# An antibody Fv against a Campylobacter rhodanese domain

The starting design is an antibody Fv, with a heavy chain (HC) and a light chain (LC), that sits across helices and loops of a rhodanese domain-containing protein from Campylobacter.

Target: MRKILLLGAAAAMAFAEISTVQVSPEAIKNYEQIVDIRTPAEWMETGVIKGAKTITFNATDKEGFLNELKANVDLKKPVALICRSGRRSAAAAMMIDSPELNIINLDGGMGSLINQGYKTTPYQK

Starting design: VH: QVQLVQSGAEVKKPGASVKVSCKAFGYTSTDYFNHWVRQAPGQGLEWVGWIRLYRGMTNYAQKFQGRVTMTRDTSISTAYMELSRLRSDDTAVYYCARLLEGSLATGIWGQGTMVTVSS VL: DIQMTQSPSSVSASVGDRVTIACRASESVDGFFNWYQQRPGKAPQLLIYAASKLHSGVPSRFSGSGSGTDFTLTINSLQPEDFATYYCQQTILTRYTFGGGTKLEIK

Predicted structure:
């Protein structure tokens, strides 16, 4: 009983907290749903990950961000967030945290991903 | 409507430990973060860390790493902060605080717990 | 970590005055930025979150502005209850930091 509870708690903590993955061209292949939360100017400057959804995160409007997520991704499945360096995406993950969501922060962001040789897709409206 | 009530003042000797409690009234969610912030007499606010109530994950300021332990008991809506190997410069009011819904701002504060460390 | 520098460290003013308090972050905080008021002997209270949004019940004489690294709290037409210490805070990092505080004293 005691050992089962400890193992369950450890697994829940590893899964439930801001699950953080160091970004790489290999790592992003594990995520069906990637959301680039940067600004339109940043998307135009660098391009985006192929297939990523583009939803700017605004610290003033949690509900609006969640509504945009619901409209663009399946929230019953893992959702990976990426920004420029991992800072905004970690803050966004904390803000929307709930037991029903599986949010992954891609640490290092687009900066690290591009430096590792990833070829972005040009952003088109 | 939402209120955080902390345990009473403590007087400790250097080298001892103190455990401060923070009981929440008006909600029972385990999905929120409980923050701890301290303020030495006549000084500013210093963030100590947070605990994620629903899963128990913690994050501590670097200067407290290895001396602070944050825990919770969700059955009684109570968070705890324990600080060990106390020094005189740990004398402070210790506040618990929780995030305002839909933000990363600590919008709900406890009344504070004075911890005095003196020989 | 991100350093938060408030200025001035103290200011003396009269009831009815307009006061401006500045806070500079050592790195961009992208609007993950808050202001708190602390009256003597009381816990801090949230005034402004997300740089410019007034918390419920905060009088409209308070306003916040700024972005990136430079932020300002403005109090128009000071009232007796506004004499307190004011703190800025960043929340873009998972480890929060506060500014050093600005004490607003009656002249």
């Amino acid at each position: 009983m005691r050992k089962i509870l400890l193992l369950g708690a450890a697994a829940a903590m590893a899964f439930a907290e801001i699950s953080t993955v160091q970004v790489s061209p290999e790592a992003i292949k594990n995520y069906e749903q990637i959301v680039d939360i940067r600004t339109p100017a940043e998307w135009m400057e660098t391009g985006v990950i192929k297939g990523a959804k583009t939803i700017t995160f605004n610290a003033t409007d949690k509900e609006g961000f969640l509504n945009e997520l619901k409209a663009n991704v399946d929230l019953k499945k893992p959702v990976a967030l990426i920004c420029r360096s991992g800072r905004r995406s970690a803050a966004a993950a904390m803000m929307i945290d709930s037991p029903e969501l599986n949010i992954i922060n891609l640490d290092g962001g687009m900066g690290s991903l591009i430096n590792q040789g990833y070829k972005t897709t040009p952003y088109q409206k | 409507q939402v209120q955080l009530v902390q345990s009473g003042a403590e007087v400790k000797k250097p080298g001892a430990s103190v455990k401060v409690s923070c009981k929440a009234f008006g909600y029972t969610s385990t999905d929120y973060f409980n923050h701890w912030v301290r303020q030495a007499p006549g000084q500013g606010l210093e963030w100590v860390g947070w605990i994620r109530l629903y899963r128990g994950m913690t994050n501590y300021a670097q200067k407290f790493q290895g001396r602070v332990t944050m825990t919770r008991d969700t059955s009684i809506s109570t968070a705890y902060m324990e600080l060990s190997r106390l020094r005189s410069d740990d004398t402070a009011v210790y506040y618990c605080a929780r995030l305002l819904e839909g933000s990363l701002a600590t919008g709900i504060w406890g009344q504070g717990t004075m911890v005095t460390v003196s020989s | 970590d991100i350093q938060m520098t408030q200025s001035p460290s103290s200011v003396s003013a009269s009831v009815g005055d307009r006061v401006t308090i500045a806070c500079r972050a050592s790195e961009s905080v992208d609007g993950f930025f808050n202001w708190y008021q602390q009256r003597p002997g009381k816990a801090p209270q949230l005034l402004i979150y997300a740089a410019s949004k007034l918390h419920s019940g905060v009088p409209s004489r308070f306003s916040g502005s700024g972005s990136g690294t430079d932020f300002t709290l403005t109090i128009n037409s000071l009232q007796p209850e506004d004499f307190a210490t004011y703190y800025c805070q960043q929340t873009i990092l998972t480890r929060y930091t506060f500014g050093g505080g600005t004490k607003l004293e009656i002249k």

All structures and outcomes here are computational predictions, assessed at the interface rather than measured. Numbering runs sequentially along each chain instead of following an antibody scheme. Binder residues carry HC or LC, and all others are the target's.

HC Phe33, HC Trp50, HC Leu104 and LC Thr94 gather around the target's helical Met94, while LC Phe32 lies against Phe57, Ala59 and Ala91. Salt bridges join HC Arg52 to Asp97, HC Glu101 to Lys62, LC Glu27 to Arg87 and LC Asp30 to Arg88.

## The hydrophobic patch around target Met94

Could you tell me whether HC L104T improves this binder's affinity? No, predicted affinity drops. HC Leu104, in CDR-H3, rests against the target's Ala91, Met94 and Met95, whereas the threonine variant cannot be placed reliably. Threonine is shorter and more polar, so it probably covers this greasy surface poorly. The starting sequence remains the working design.

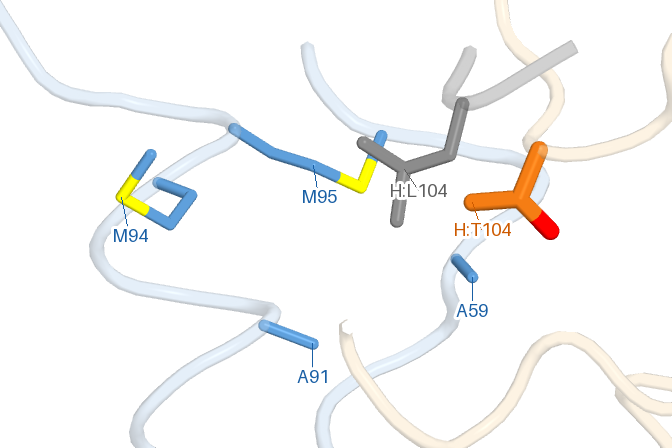
HC L104T beside target Ala91, Met94 and Met95, with the old side chain gray, the new one orange and target residues blue. These views use one predicted model apiece and draw its polar contacts as dashes; the text goes by what most predictions agree on, which may be fewer bonds.

Is the variant with HC R52H and HC L104W worse at binding than the working design? Yes, it is predicted to be worse. Its pose is too uncertain to read new contacts. In CDR-H2, a short, mostly neutral histidine is unlikely to reproduce the salt bridge from HC Arg52 to Asp97, and tryptophan may be too bulky for the leucine's place on the helix. Either could be responsible, and neither is kept.

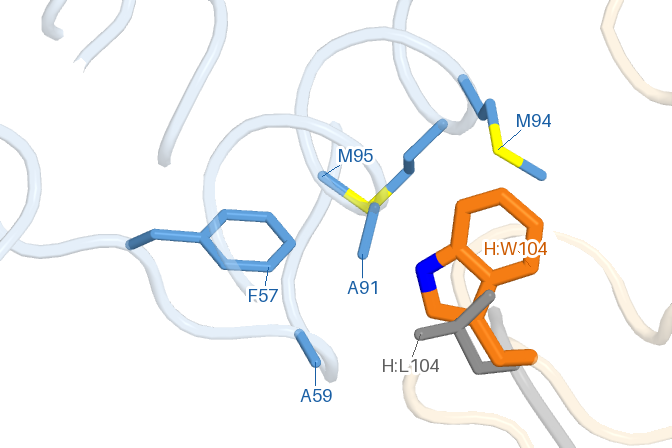
HC L104W with target Phe57, Ala91, Met94 and Met95.

Which describes HC F33V: beneficial, detrimental or neutral? Detrimental, by prediction. The ring of HC Phe33, in CDR-H1, lies against Met94, and with valine no dependable binding arrangement emerges. Aromatic rings pair well with methionine's polarizable sulfur, and valine probably lacks the reach to substitute. Phenylalanine stays.

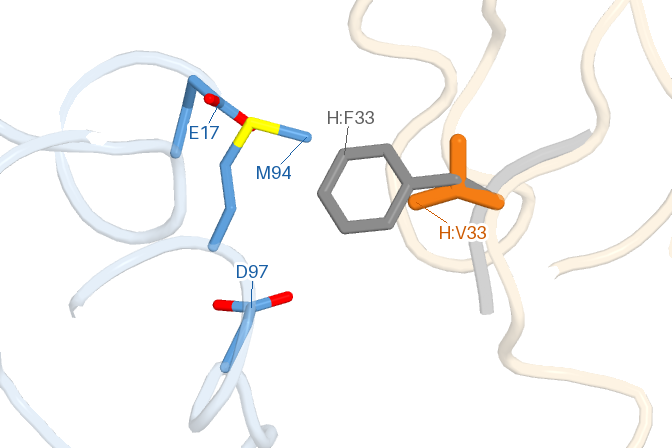
HC F33V, laid onto the earlier design's pose, with target Glu17, Met94 and Asp97.

## The edge by target Thr60 and Lys62

Will HC G102Q let the binder engage the target more strongly? No, it is expected to bind about as strongly. HC Gly102, in CDR-H3, only grazes Lys62 and Met95. Glutamine brushes the same residues and Ala59, while LC Ile92 picks up a contact with Arg88. There seems to be room for a side chain here but little for it to grip, so the working design keeps glycine.

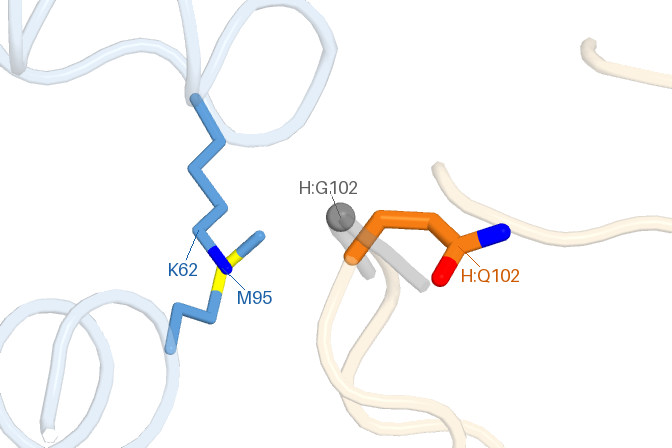
HC G102Q with target Lys62 and Met95.

Does combining HC E101D with LC K53I leave binding unchanged? No, predicted binding goes up. In CDR-H3, the shorter aspartate gives up the glutamate's salt bridge to Lys62. In CDR-L2, isoleucine only skims Thr60, where lysine sat snugly. The binder shifts, and HC Arg52 gains hydrogen bonds to the backbone of Met94 and Asp97, while HC Leu104 and LC Phe32 lose contact with Ala91. The benefit may come from this reseating, since the local contacts do not explain it. Neither mutation can be credited alone, and both enter the working design.

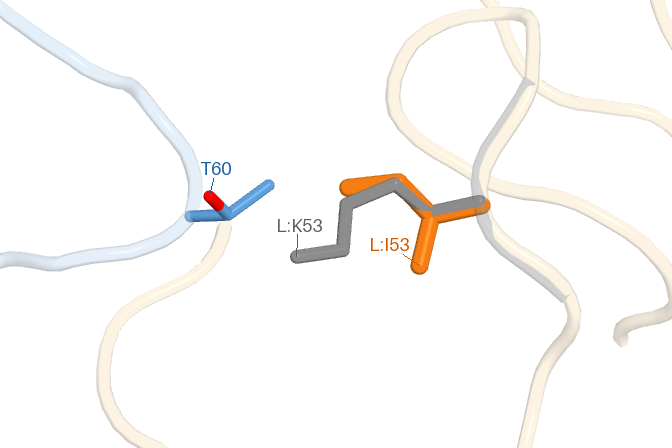
LC K53I beside target Thr60, with the old binder laid onto the new pose.

## CDR-L3 and CDR-H1, from target Arg87 to Pro99

What happens to binding if we go with LC I92L and LC T94M? Predicted binding gets much weaker. In CDR-L3, LC Ile92 lies along Arg87 and Arg88, and LC Thr94 meets Met94. The variant has no trustworthy pose. Both mutations replace a beta-branched residue with a more flexible one, which may spoil the loop's fit against the helix. Neither is carried forward.

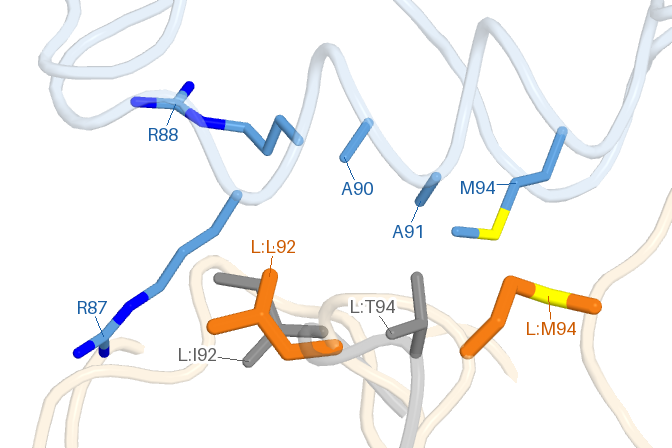
LC I92L and LC T94M with target Arg87, Arg88, Ala90, Ala91 and Met94.

Would you tell me whether HC D31S improves affinity for the target? Yes, predicted affinity improves. HC Asp31, in CDR-H1, touches Pro99 in the starting design but has no steady partner in the working design, and serine has none either. The pose shifts, however, bringing HC Tyr32 against Ser98 and Pro99 and HC Phe33 against Asp97. The backbone hydrogen bonds from HC Arg52 are lost, as is the salt bridge from LC Asp30 to Arg88. Removing a negative charge near Asp97 plausibly lets CDR-H1 settle closer. Serine joins the working design.

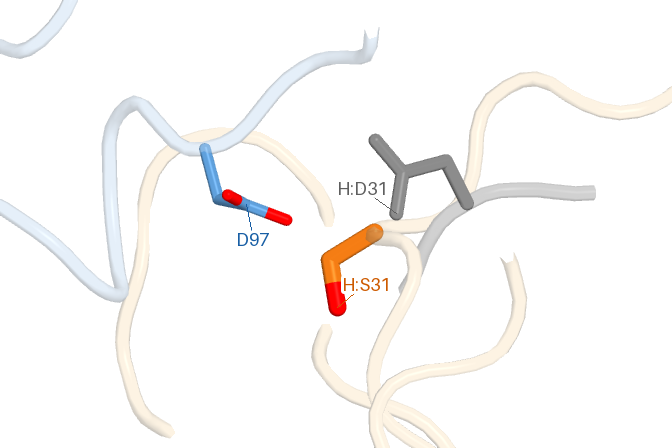
HC D31S with target Asp97.

## Around target Asp97 and along the neighboring helix

Is the variant with HC R52S and LC I92M a worse binder than the working design? Yes, its computed binding is worse. Serine scarcely reaches Asp97, which HC Arg52 holds in a salt bridge, while methionine preserves the LC contact with Arg87. HC Arg55 takes up a salt bridge to Asp97 and a hydrogen bond to the Ser98 backbone, but HC Tyr54 loses its hydrogen bonds to both and its packing against Asp97. This CDR-H2 rearrangement looks like a poor trade, although the methionine may contribute. Both mutations are dropped.

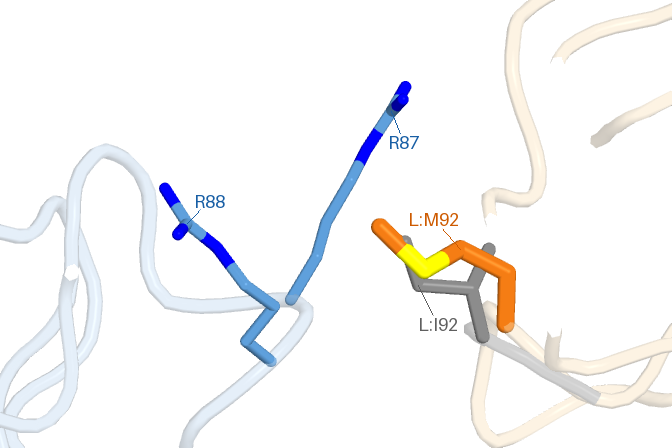
LC I92M with target Arg87 and Arg88.

Is HC W50Y together with LC I92Q beneficial, detrimental or neutral? Strongly detrimental, in the prediction. HC Trp50, in CDR-H2, spans Glu17 and Met94, whereas the smaller tyrosine reaches only Met94. Glutamine still lies against Arg87, but LC Thr94 loses Ala90 and LC Tyr96 loses Met94. The pair appears to loosen the nonpolar cover over the helix, with each mutation's share unknown. The working design stands.

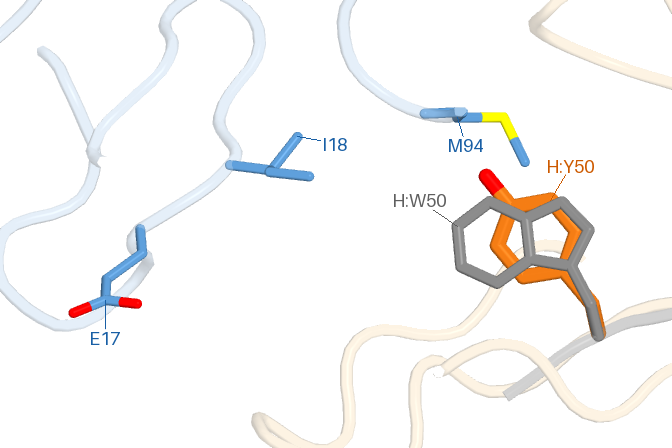
HC W50Y with target Glu17, Ile18 and Met94.

Will HC L99I and LC T91I let the binder engage more strongly? No, it is predicted to engage less strongly. In CDR-H3, isoleucine contacts Met94 as HC Leu99 does. In CDR-L3, the faint touch of LC Thr91 on Ala91 disappears. LC Phe32 also parts from Ala59, and LC Tyr96 from Met94. Even modest changes in shape may displace nearby aromatic rings, and neither mutation is retained.

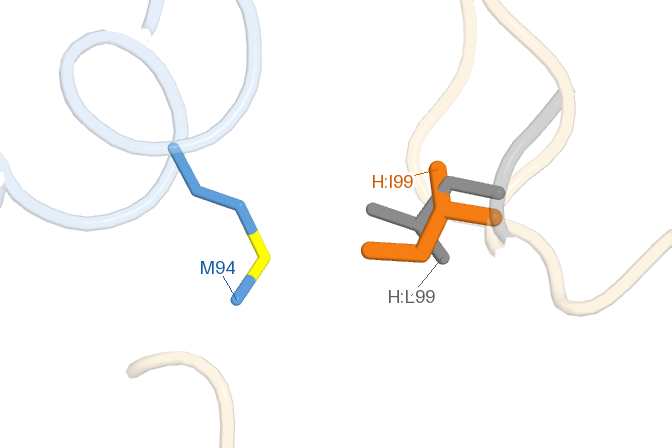
HC L99I with target Met94.

Do LC D30R and LC L93I leave binding unchanged? No, predicted binding goes down sharply. LC Asp30, in CDR-L1, lightly touches Arg88, and LC Leu93, in CDR-L3, leans on Arg87. The variant cannot be positioned with confidence. An arginine beside these target arginines suggests charge repulsion, though the altered branching in CDR-L3 could also matter. Both mutations are set aside.

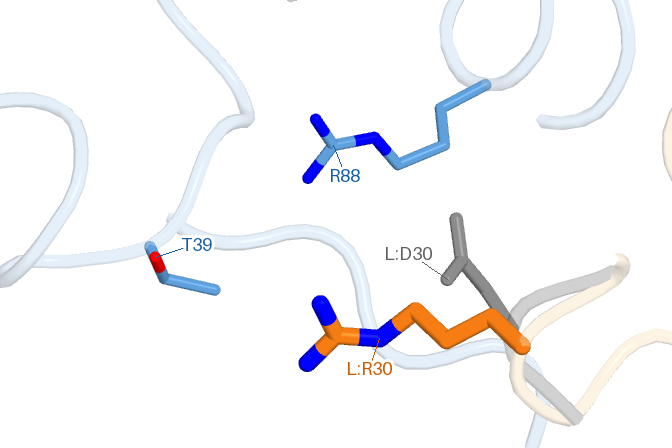
LC D30R, laid onto the earlier design's pose, with target Thr39 and Arg88.

What happens if we make HC L104T in the current working design? Predicted binding gets far weaker. This time the contacts can be read: leucine covers Ala91, Met94 and Met95, while threonine retains only Met95. Because the mutation comes alone, it supports the inference that this patch needs a nonpolar side chain with leucine's reach. Leucine stays.

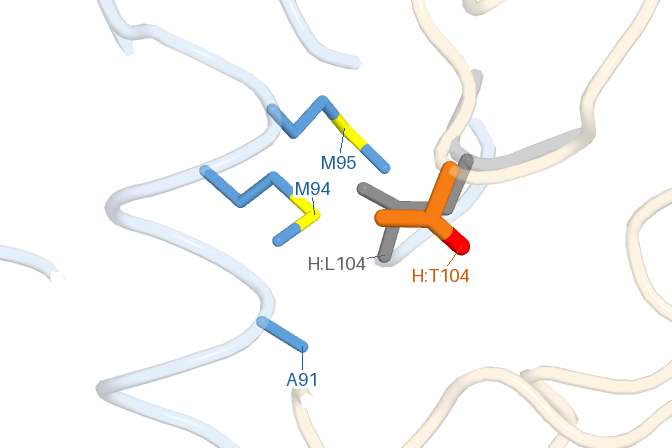
HC L104T with target Ala91, Met94 and Met95.

## The target loops at Glu17 and Asp97 to Pro99

Can you tell me whether HC Y32R improves affinity? No, predicted affinity drops. HC Tyr32, in CDR-H1, lies over Ser98 and Pro99. Arginine contacts Asp97 and Pro99 but forms no salt bridge. Although LC Asp30 regains its bridge to Arg88, HC Leu99 and LC Tyr96 lose Met94, and LC Thr94 loses Ala90. The flat ring probably suits this loop better and helps keep the binder seated on the helix. Tyrosine is kept.

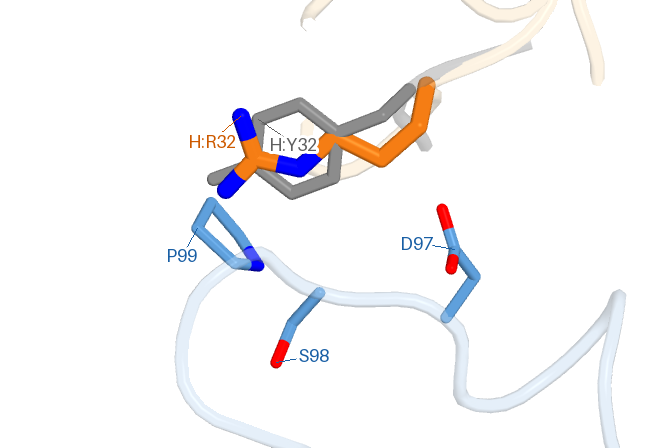
HC Y32R with target Asp97, Ser98 and Pro99.

Is the variant with HC M57D and LC R95P worse at binding than the working design? No, it is predicted to be far better. HC Met57, in CDR-H2, rests against Glu17, while aspartate has no stable contact. LC position 95, in CDR-L3, has none before or after. As the pose shifts, HC Arg55 settles against Glu17 in a salt bridge, LC Asp30 closes on Arg88, and LC Thr94 leaves Ala90.

Replacing methionine may free Glu17 for a charged partner. Proline may stiffen CDR-L3, and it removes a positive charge from a loop facing the target's arginines. These possibilities cannot be separated here, and both mutations enter the working design.

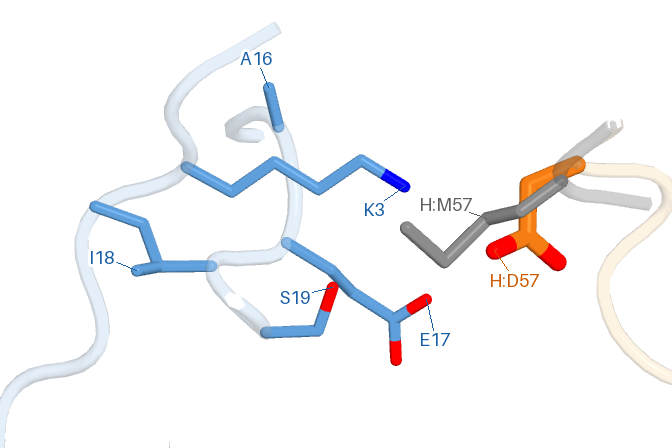
HC M57D with target Ala16, Glu17, Ile18 and Ser19.

Would you call HC Y54R with HC D101W beneficial, detrimental or neutral? Highly detrimental, as modelled. HC Tyr54, in CDR-H2, lies along Asp97, Ser98 and Pro99, hydrogen bonding to Asp97 and the Ser98 backbone. Arginine forms a salt bridge to Asp97 and keeps Pro99 but lets go of Ser98. HC Asp101 does bridge to Lys62 in the working design, whereas tryptophan merely brushes it. HC Tyr32 also loses Pro99, and HC Leu99 loses Met94. The new charge pair apparently cannot repay these losses, and neither mutation is adopted.

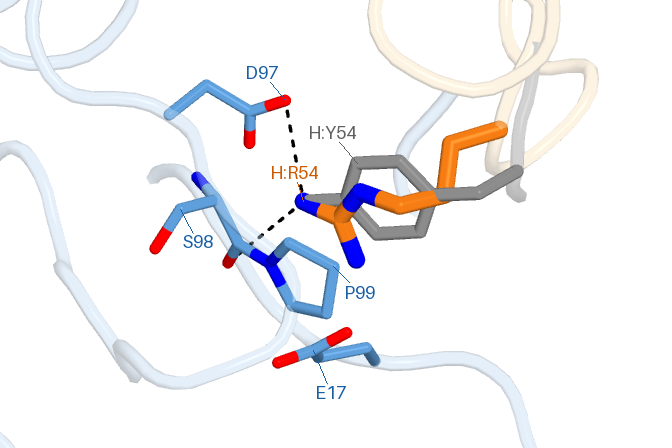
HC Y54R with target Glu17, Asp97, Ser98 and Pro99.

## The interface as a whole

The best design carries HC D31S, HC M57D, HC E101D, LC K53I and LC R95P. It is predicted to bind far better than the start, with a confidently modelled interface.

Its sequence: VH: QVQLVQSGAEVKKPGASVKVSCKAFGYTSTSYFNHWVRQAPGQGLEWVGWIRLYRGDTNYAQKFQGRVTMTRDTSISTAYMELSRLRSDDTAVYYCARLLDGSLATGIWGQGTMVTVSS VL: DIQMTQSPSSVSASVGDRVTIACRASESVDGFFNWYQQRPGKAPQLLIYAASILHSGVPSRFSGSGSGTDFTLTINSLQPEDFATYYCQQTILTPYTFGGGTKLEIK

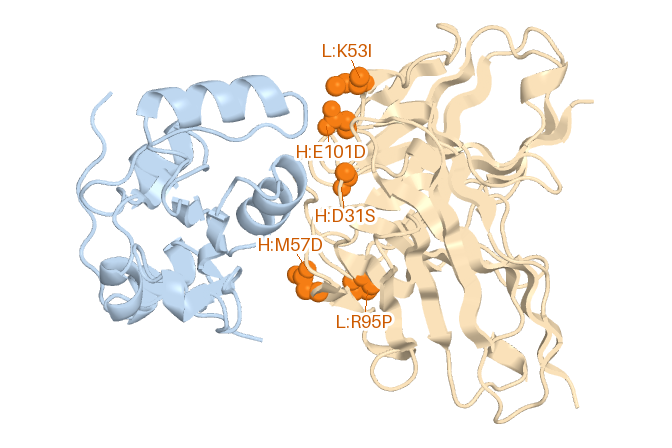
The whole final complex, with the target pale blue, the binder pale orange and side chains that differ from the start as orange spheres.

The predictions favor a hydrophobic center around target Met94, with aromatic rings at HC 33 and HC 50 and leucines at HC 99 and HC 104. The evidence is clearest for HC Phe33 and HC Leu104, where a smaller replacement alone weakens predicted binding.

The target loop from Asp97 to Pro99 favors tyrosines at HC 32 and HC 54. Around the center, charges are best matched: HC Arg52 with Asp97, HC Arg55 with Glu17, HC Asp101 with Lys62, and LC Glu27 and LC Asp30 facing Arg87 and Arg88. LC Ile92 and LC Leu93 supply aliphatic contact at this basic patch, and LC Phe32 covers Phe57, Ala59 and Ala91. Most of these preferences rest on paired mutations or contacts alone, so they are less certain.

The predictions argue against shrinking or reshaping the central side chains, trading the loop-facing tyrosines for arginine, and placing like charges near Asp97 or Arg88. They favor keeping the center intact and varying its margins, where residues with little direct contact can change how the whole binder sits.